# Mutations in a minibinder against a DUF1801 domain-containing protein from Bacillales

Target sequence: MNQQVTDYIQNITNESQVEVCKRIRQLIHENIPNVEEQVKYKQAFYSILGKQVCVYFPAKDWINVTLFQAANLEAPAGFFEKSDHADRKTIKIRNGKEFDFDVLAGLFKKLGEAQ

Starting binder sequence: SDAEGARLFEDLVGQFEGQPALENLRSIPEQNVLFMLLIATDGFSSEEVRELEAFARRHVGSLSPPRAALARAFLRFVERRRQ

Structure prediction before any mutation:
């Protein structure tokens, strides 16, 4: 576990967002073997063998999660934000709203398997 | 429309207010700002990006200094992607 990322999460001022980011971090490490984590571009940045797979960061009212190499990922309707770009998928985890972390875990698992 | 552009701009502002404050934007290296904008706009469709661009061009002169800095950074981002 990279201390840079630990400090990044702990410095988030909104405590509910701290807990969401901790949950995302746990799911990444549980589902993507050999993932590298760092803080890059003011974001929690995840890569495998130098290729980026995921970033997340706290926005004002949501945690923003972007998955890379994501063209073949599928999720329930409305889970991904609308976009014309097929190779990146964005998920907004809005403060105070229920969110299906099991779907997210499955997406991370598929990203790990595709490597 | 101008109303849609305004809504999209507030979304963009919201993304940067959850990271370093807008007043710190000028101290961030340009390459990092461009990557942050790539990620911040990934949830926008191409049409939404065009709406936001039109809004930014129309209103940059009347925005508060931190918001104007973000609008100008977004306009540089769009210009670089065209080239």
């Amino acid at each position: 576990m990279n201390q840079q990322v630990t400090d990044y999460i702990q410095n988030i001022t909104n405590e509910s967002q701290v807990e969401v980011c901790k949950r995302i971090r746990q799911l990444i490490h549980e589902n993507i073997p050999n993932v590298e984590e760092q803080v890059k571009y003011k974001q929690a940045f995840y890569s495998i063998l130098g290729k980026q797979v995921c970033v997340y960061f706290p926005a004002k009212d949501w945690i923003n999660v972007t998955l890379f190499q994501a063209a073949n990922l599928e999720a329930p309707a409305g889970f991904f934000e609308k976009s014309d770009h097929a190779d990146r998928k964005t998920i907004k985890i809005r403060n105070g709203k229920e969110f299906d972390f099991d779907v997210l875990a499955g997406l991370f698992k598929k990203l790990g398997e595709a490597q | 429309s101008d109303a849609e552009g305004a809504r999209l701009f507030e979304d963009l502002v919201g993304q940067f207010e959850g990271q370093p404050a807008l007043e710190n934007l000028r101290s961030i290296p340009e390459q990092n700002v461009l990557f942050m904008l790539l990620i911040a706009t990934d949830g926008f469709s191409s049409e939404e990006v065009r709406e936001l661009e039109a809004f930014a061009r129309r209103h940059v002169g009347s925005l508060s200094p931190p918001r104007a800095a973000l609008a100008r950074a977004f306009l540089r981002f769009v210009e670089r992607r065209r080239q």

The 83-residue helical binder lay across a group of target strands. At the centre of the site, the target presented V55, F57, T66 and F68, with W62 and K92 toward the binder's first helix. Target loops supplied the rim, including Y41, K42, K60 and the polar stretch from E81 to R88.

All structures and binding effects described here were computed, and none was measured in an experiment. Each variant was compared with the parent sequence, meaning the best design up to that point.

## F35M

Binder F35, in the second helix, rested against target Y41. Replacing it with methionine was predicted to impair binding, and the mutation was dropped. The variant could not be placed reliably on the target, so its contacts were unknown. A flexible chain may have been a poor substitute for a flat aromatic ring.

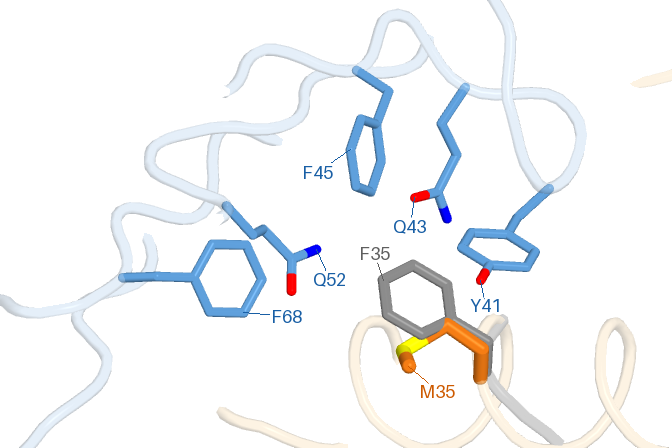
F35M is shown near target Y41, Q43 and F45, with the old side chain in gray, the new one in orange and target residues in blue. The close-ups each come from a single predicted structure, whose polar contacts are dashed; the text follows the consensus of the predictions, so the two can differ.

## F35I

The same phenylalanine beside target Y41 was next changed to isoleucine. This too was predicted to diminish binding, and F35 stayed. Again no trustworthy pose emerged. Since methionine and isoleucine are both nonpolar, hydrophobicity alone seemed insufficient here.

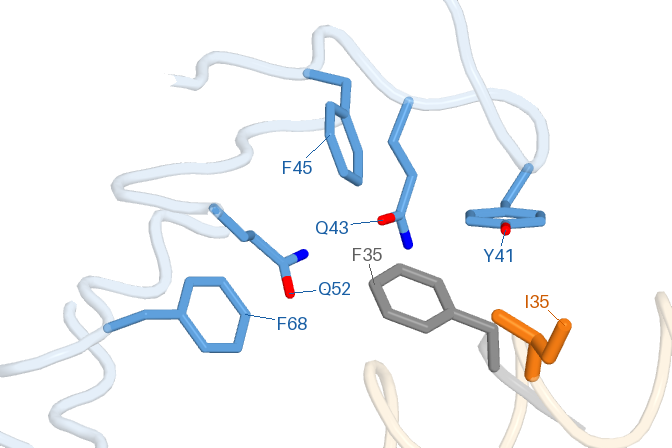
F35I is shown with target Y41, Q43, F45, Q52 and F68.

## D11E+F35P

This variant paired proline in place of F35, the partner of target Y41, with glutamate in place of D11, which touched target W62 and formed a salt bridge with K92 from the first helix. The pair was predicted to be severely damaging and was discarded. No dependable pose was available. Proline removes the ring and tends to disrupt helices, making it a plausible cause, but the two effects were not separated.

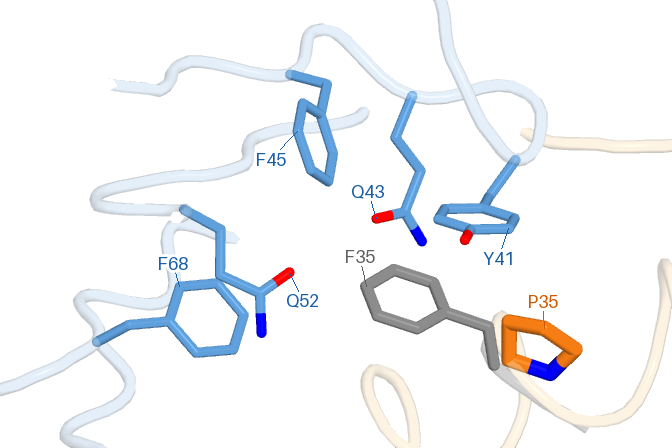
F35P is overlaid on the parent's pose, near target Y41, Q43 and F45.

## M36N+D42W

In the second helix, binder M36 became asparagine and D42 became tryptophan. M36 had only grazed target Y41, K42 and Q43. D42 had packed against target R88 in a salt bridge, with hydrogen bonds to T90 and, through its backbone, S83.

The combination was predicted to impair binding greatly, leaving the parent sequence unchanged. Its placement on the target was uncertain. Tryptophan may have crowded a polar corner, and asparagine may have weakened the helix, but neither could be blamed individually.

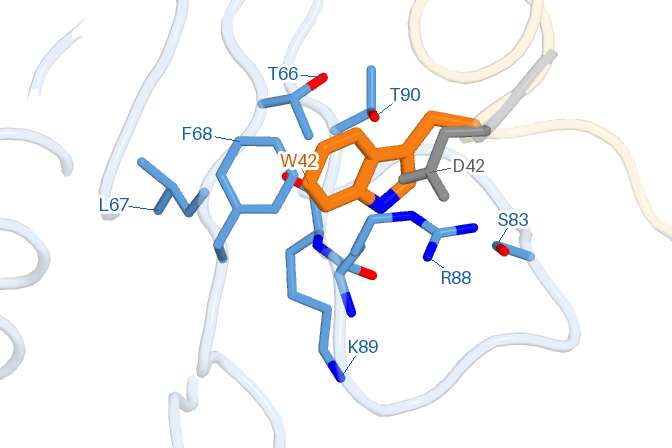
D42W is overlaid on the parent's pose, among target S83, R88 and T90.

## L38D

Binder L38, a second-helix residue leaning on target R88, was replaced by aspartate. The mutation was predicted to improve binding and entered the parent sequence. D38 formed a salt bridge with R88. Elsewhere, binder R81 no longer sat close to that like charge, and binder Q19 gained a backbone hydrogen bond with target P58. A polar side chain probably suited this charged rim better than leucine, although the salt bridge itself need not have been the cause.

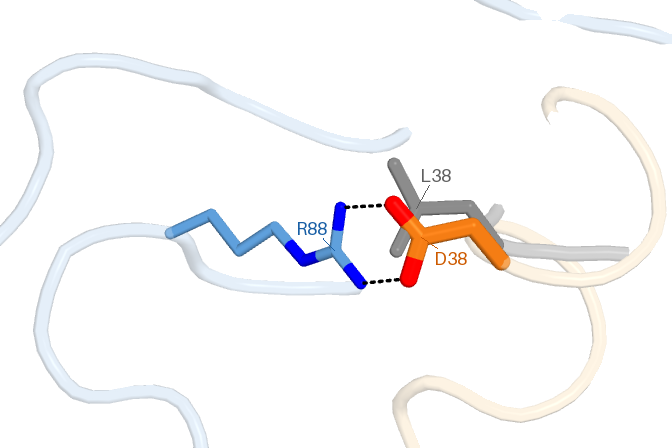
L38D is shown beside target R88.

## I39V+S46T

Valine replaced binder I39, which contacted target V55, T66 and F68, while threonine replaced third-helix S46, which hydrogen-bonded to target D84. Together they were predicted to be harmful and were not kept. T46 preserved the bonds to D84, but V39 reached only V55, and binder D42 lost its hydrogen bond to target T90. Poorer filling of the central surface was the likelier explanation, though a cost from threonine could not be excluded.

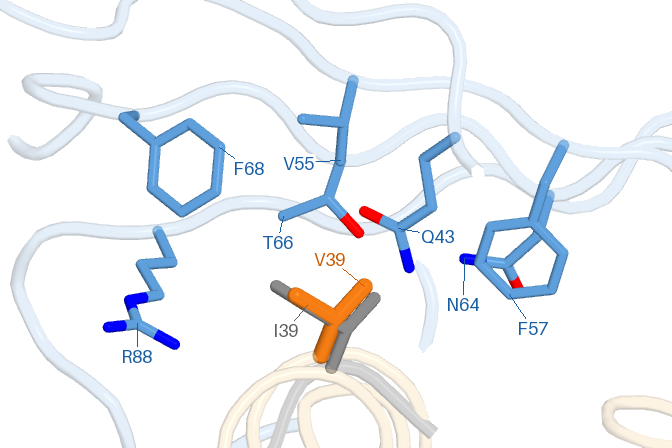
I39V is shown against target V55, F57, T66 and F68.

## P20K

Binder P20, in the loop after the first helix, lay against target K42. Lysine in its place was predicted to boost binding strongly and was carried forward. K20 hydrogen-bonded to the backbone of target N11. Binder Q19 gained a hydrogen bond to target Q43, and binder Q15 and I39 gained packing with target A59 and F57, respectively. The salt bridge from binder E17 to target K60 was lost. Lysine's reach and the release of proline's backbone constraint may both have helped the binder settle.

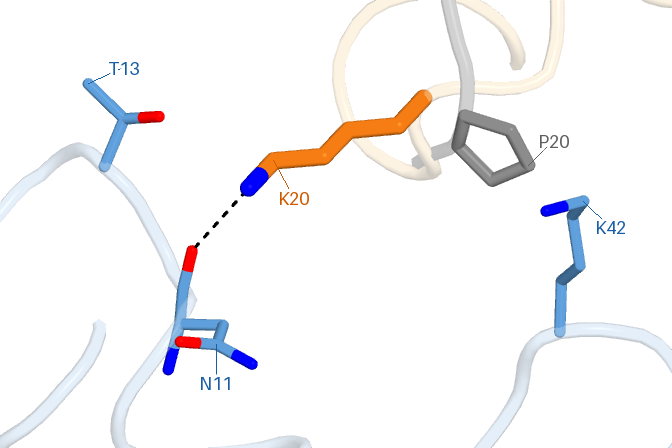
P20K is shown with target N11, T13 and K42.

## A21L

The neighbouring loop residue, A21, touched target K42 and was enlarged to leucine. This was predicted to be highly damaging, so alanine remained. L21 still met K42, but binder I28 lost that contact, and hydrogen bonds from binder Q19 to target Q43 and binder D42 to target S83 disappeared. New contacts with target T13 and H85 apparently did not compensate. The extra bulk may have shifted the binder across the site.

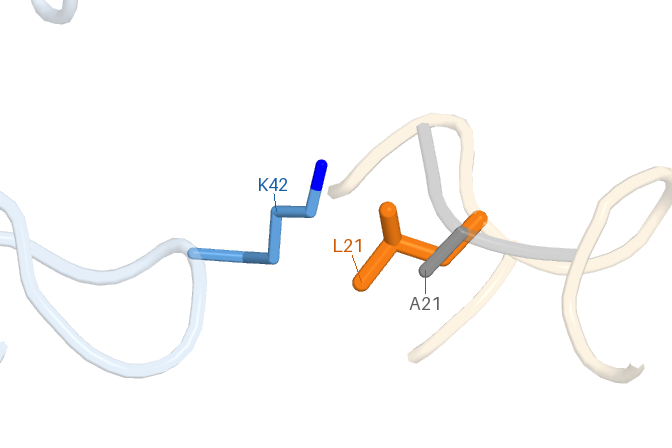
A21L is shown next to target K42.

## N32T+D42S

Binder N32, which rested on target Y41, became threonine, and D42 became serine. The aspartate had hydrogen-bonded to target S83 and T90 and formed a salt bridge with R88. The pair was predicted to be advantageous, and both mutations joined the parent sequence.

T32 touched target Y41 and K42, while S42 kept the backbone bond to S83 and met H85. Binder F35 gained contact with target Q43 and F45, although binder M36 lost its packing on Y41 and K42. Better seating of the second helix may have outweighed the lost salt bridge, but neither mutation could be credited alone.

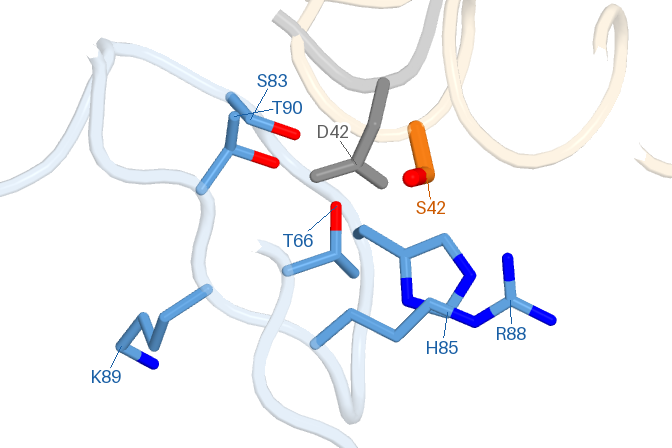
D42S is shown among target S83, H85, R88 and T90.

## Q15M

In the first helix, binder Q15 lay against target F57 and W62. Methionine there was predicted to be tolerated without a gain, and glutamine was retained. M15 touched the same rings, suggesting that a side chain long enough to cover them mattered more than its polarity.

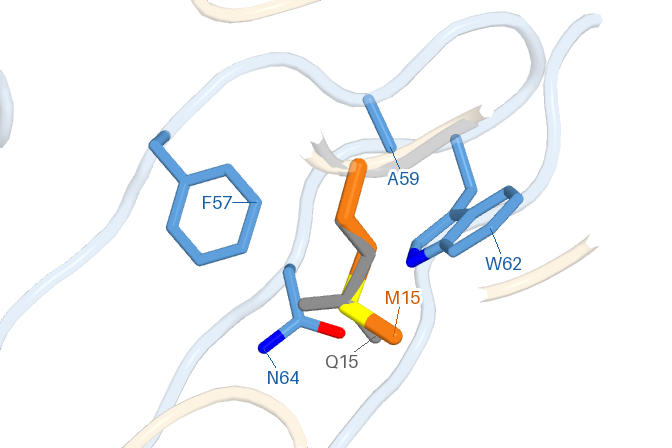
Q15M is shown with target F57, A59, W62 and N64.

## G43K

Binder G43, at the end of the second helix, made only glancing contact with target E81, K82, S83 and T90. A change to lysine was predicted to diminish binding sharply and was rejected. K43 packed against target E81, T90 and K92 and made a backbone bond with S83, but binder F44 lost its own backbone bond to S83. Crowding and repulsion from target K92 probably outweighed the added contacts.

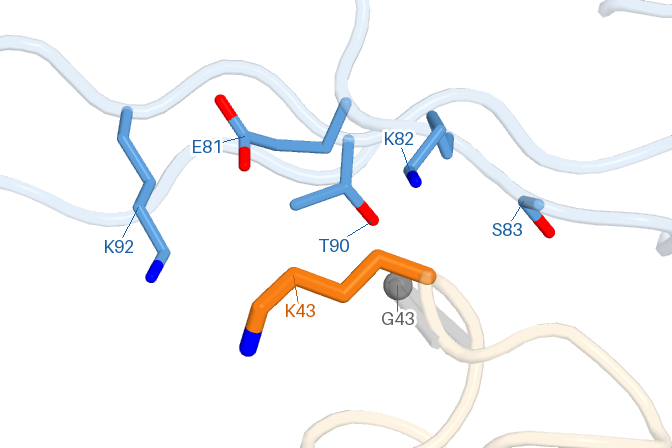
G43K is shown among target E81, S83, T90 and K92.

## F35Y

Binder F35, by now nestled against target Y41, Q43, F45 and V55, was changed to tyrosine. The mutation was predicted to be harmless but offered no advantage, so the parent sequence stood. Y35 kept the Y41 contact and exchanged the remaining packing for a hydrogen bond to target Q52. Alongside the earlier substitutions, this suggested a preference for an aromatic ring.

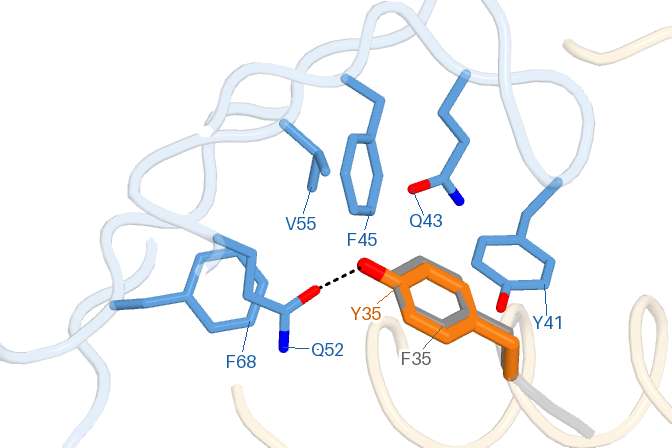
F35Y is shown with target Y41, F45, Q52 and V55.

## D11E+I39G

Glutamate again replaced binder D11, the partner of target W62 and K92, while glycine replaced I39, which covered target V55, F57, T66 and F68. This variant was predicted to be very harmful and was set aside. E11 preserved the aspartate's contacts, whereas G39 scarcely reached the target. Lost central packing and glycine's low helix propensity were likely causes, consistent with the valine variant, though position 39 was never mutated alone.

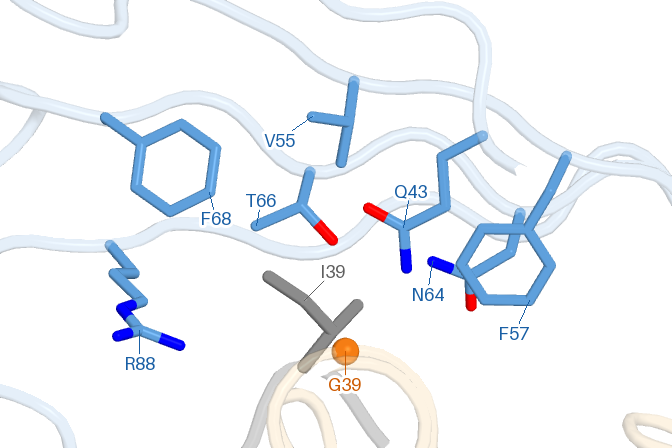
I39G is shown facing target V55, F57, T66 and F68.

## D38E

Binder D38, salt-bridged to target R88, was lengthened to glutamate. Predicted binding was essentially unchanged, and aspartate stayed. E38 kept the bridge and also packed against R88, whose flexible side chain could apparently accommodate either length.

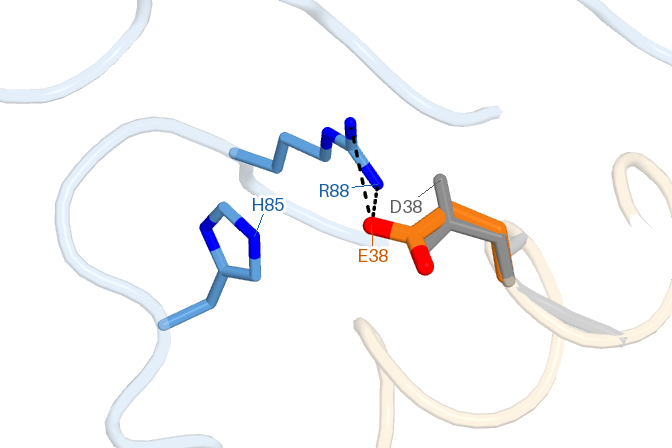
D38E is shown near target H85 and R88.

## D38Q

Glutamine was then substituted for D38, removing the charge that paired with target R88. This was predicted to be tolerated, with no gain, and was not adopted. Q38 hardly touched R88, but binder S42 now packed against that arginine and hydrogen-bonded to it. The salt bridge thus appeared dispensable, perhaps because serine compensated.

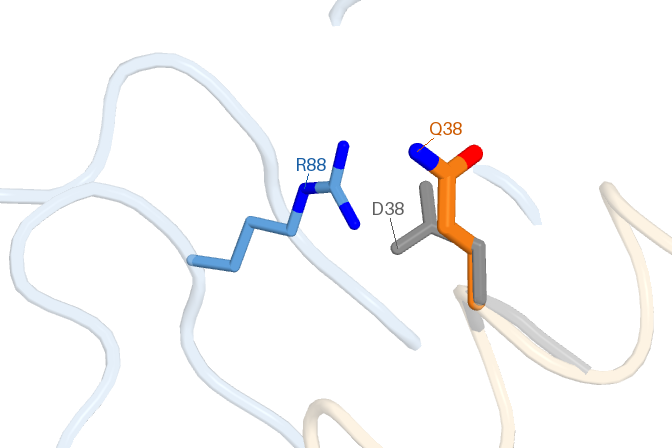
D38Q is shown beside target R88.

## I28E

Binder I28, a loop residue lying against target K42, became glutamate. The change was predicted to be neutral, and isoleucine was kept. E28 retained the packing and added a salt bridge to K42, while binder A21 and I39 lost contact with target K42 and F57, respectively. Those losses, or the cost of desolvating the charges, may have cancelled any benefit.

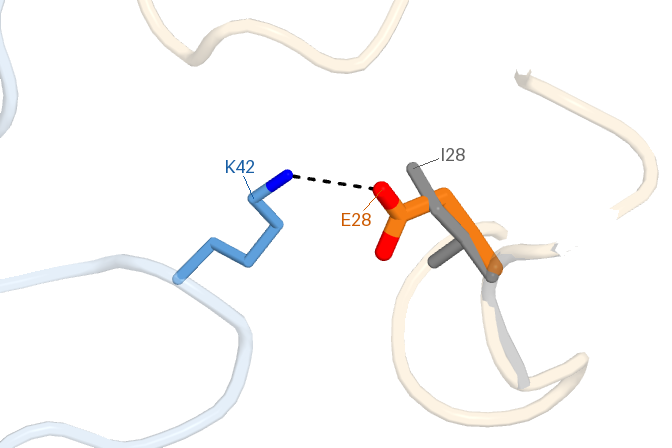
I28E is shown next to target K42.

## The final design and the target's preferences

The best design carried P20K+N32T+L38D+D42S and was predicted to bind far better than the start, with a confidently modelled interface.

Final binder sequence: SDAEGARLFEDLVGQFEGQKALENLRSIPEQTVLFMLDIATSGFSSEEVRELEAFARRHVGSLSPPRAALARAFLRFVERRRQ

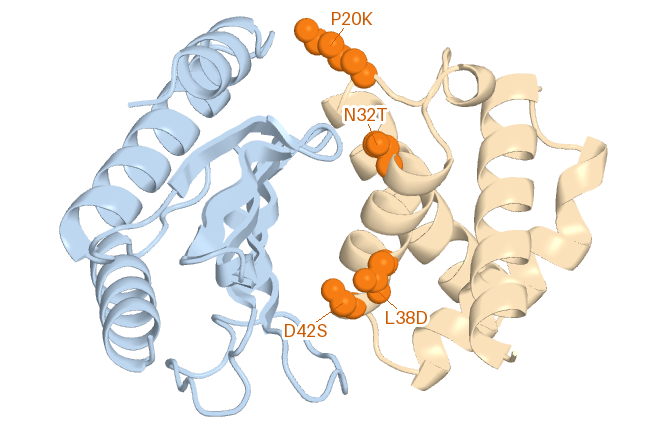
The final complex is shown with the target in pale blue, the binder in pale orange and side chains that differ from the start as orange spheres.

At the centre, the predictions favored an aromatic ring at binder position 35 against target Y41, and a hydrophobic side chain of isoleucine's size at 39 over target V55, F57, T66 and F68. Glutamine or methionine served at 15 against target F57 and W62. Binder D11, G14, Q19, F44 and S46 supplied supporting polar contacts.

At the rim, they favored lysine over proline at binder position 20, a polar but not necessarily charged residue at 38, and threonine at 32 together with serine at 42. They argued against removing the ring at 35, placing leucine at 21 or lysine at 43, and, less certainly, shrinking 39 or putting tryptophan at 42.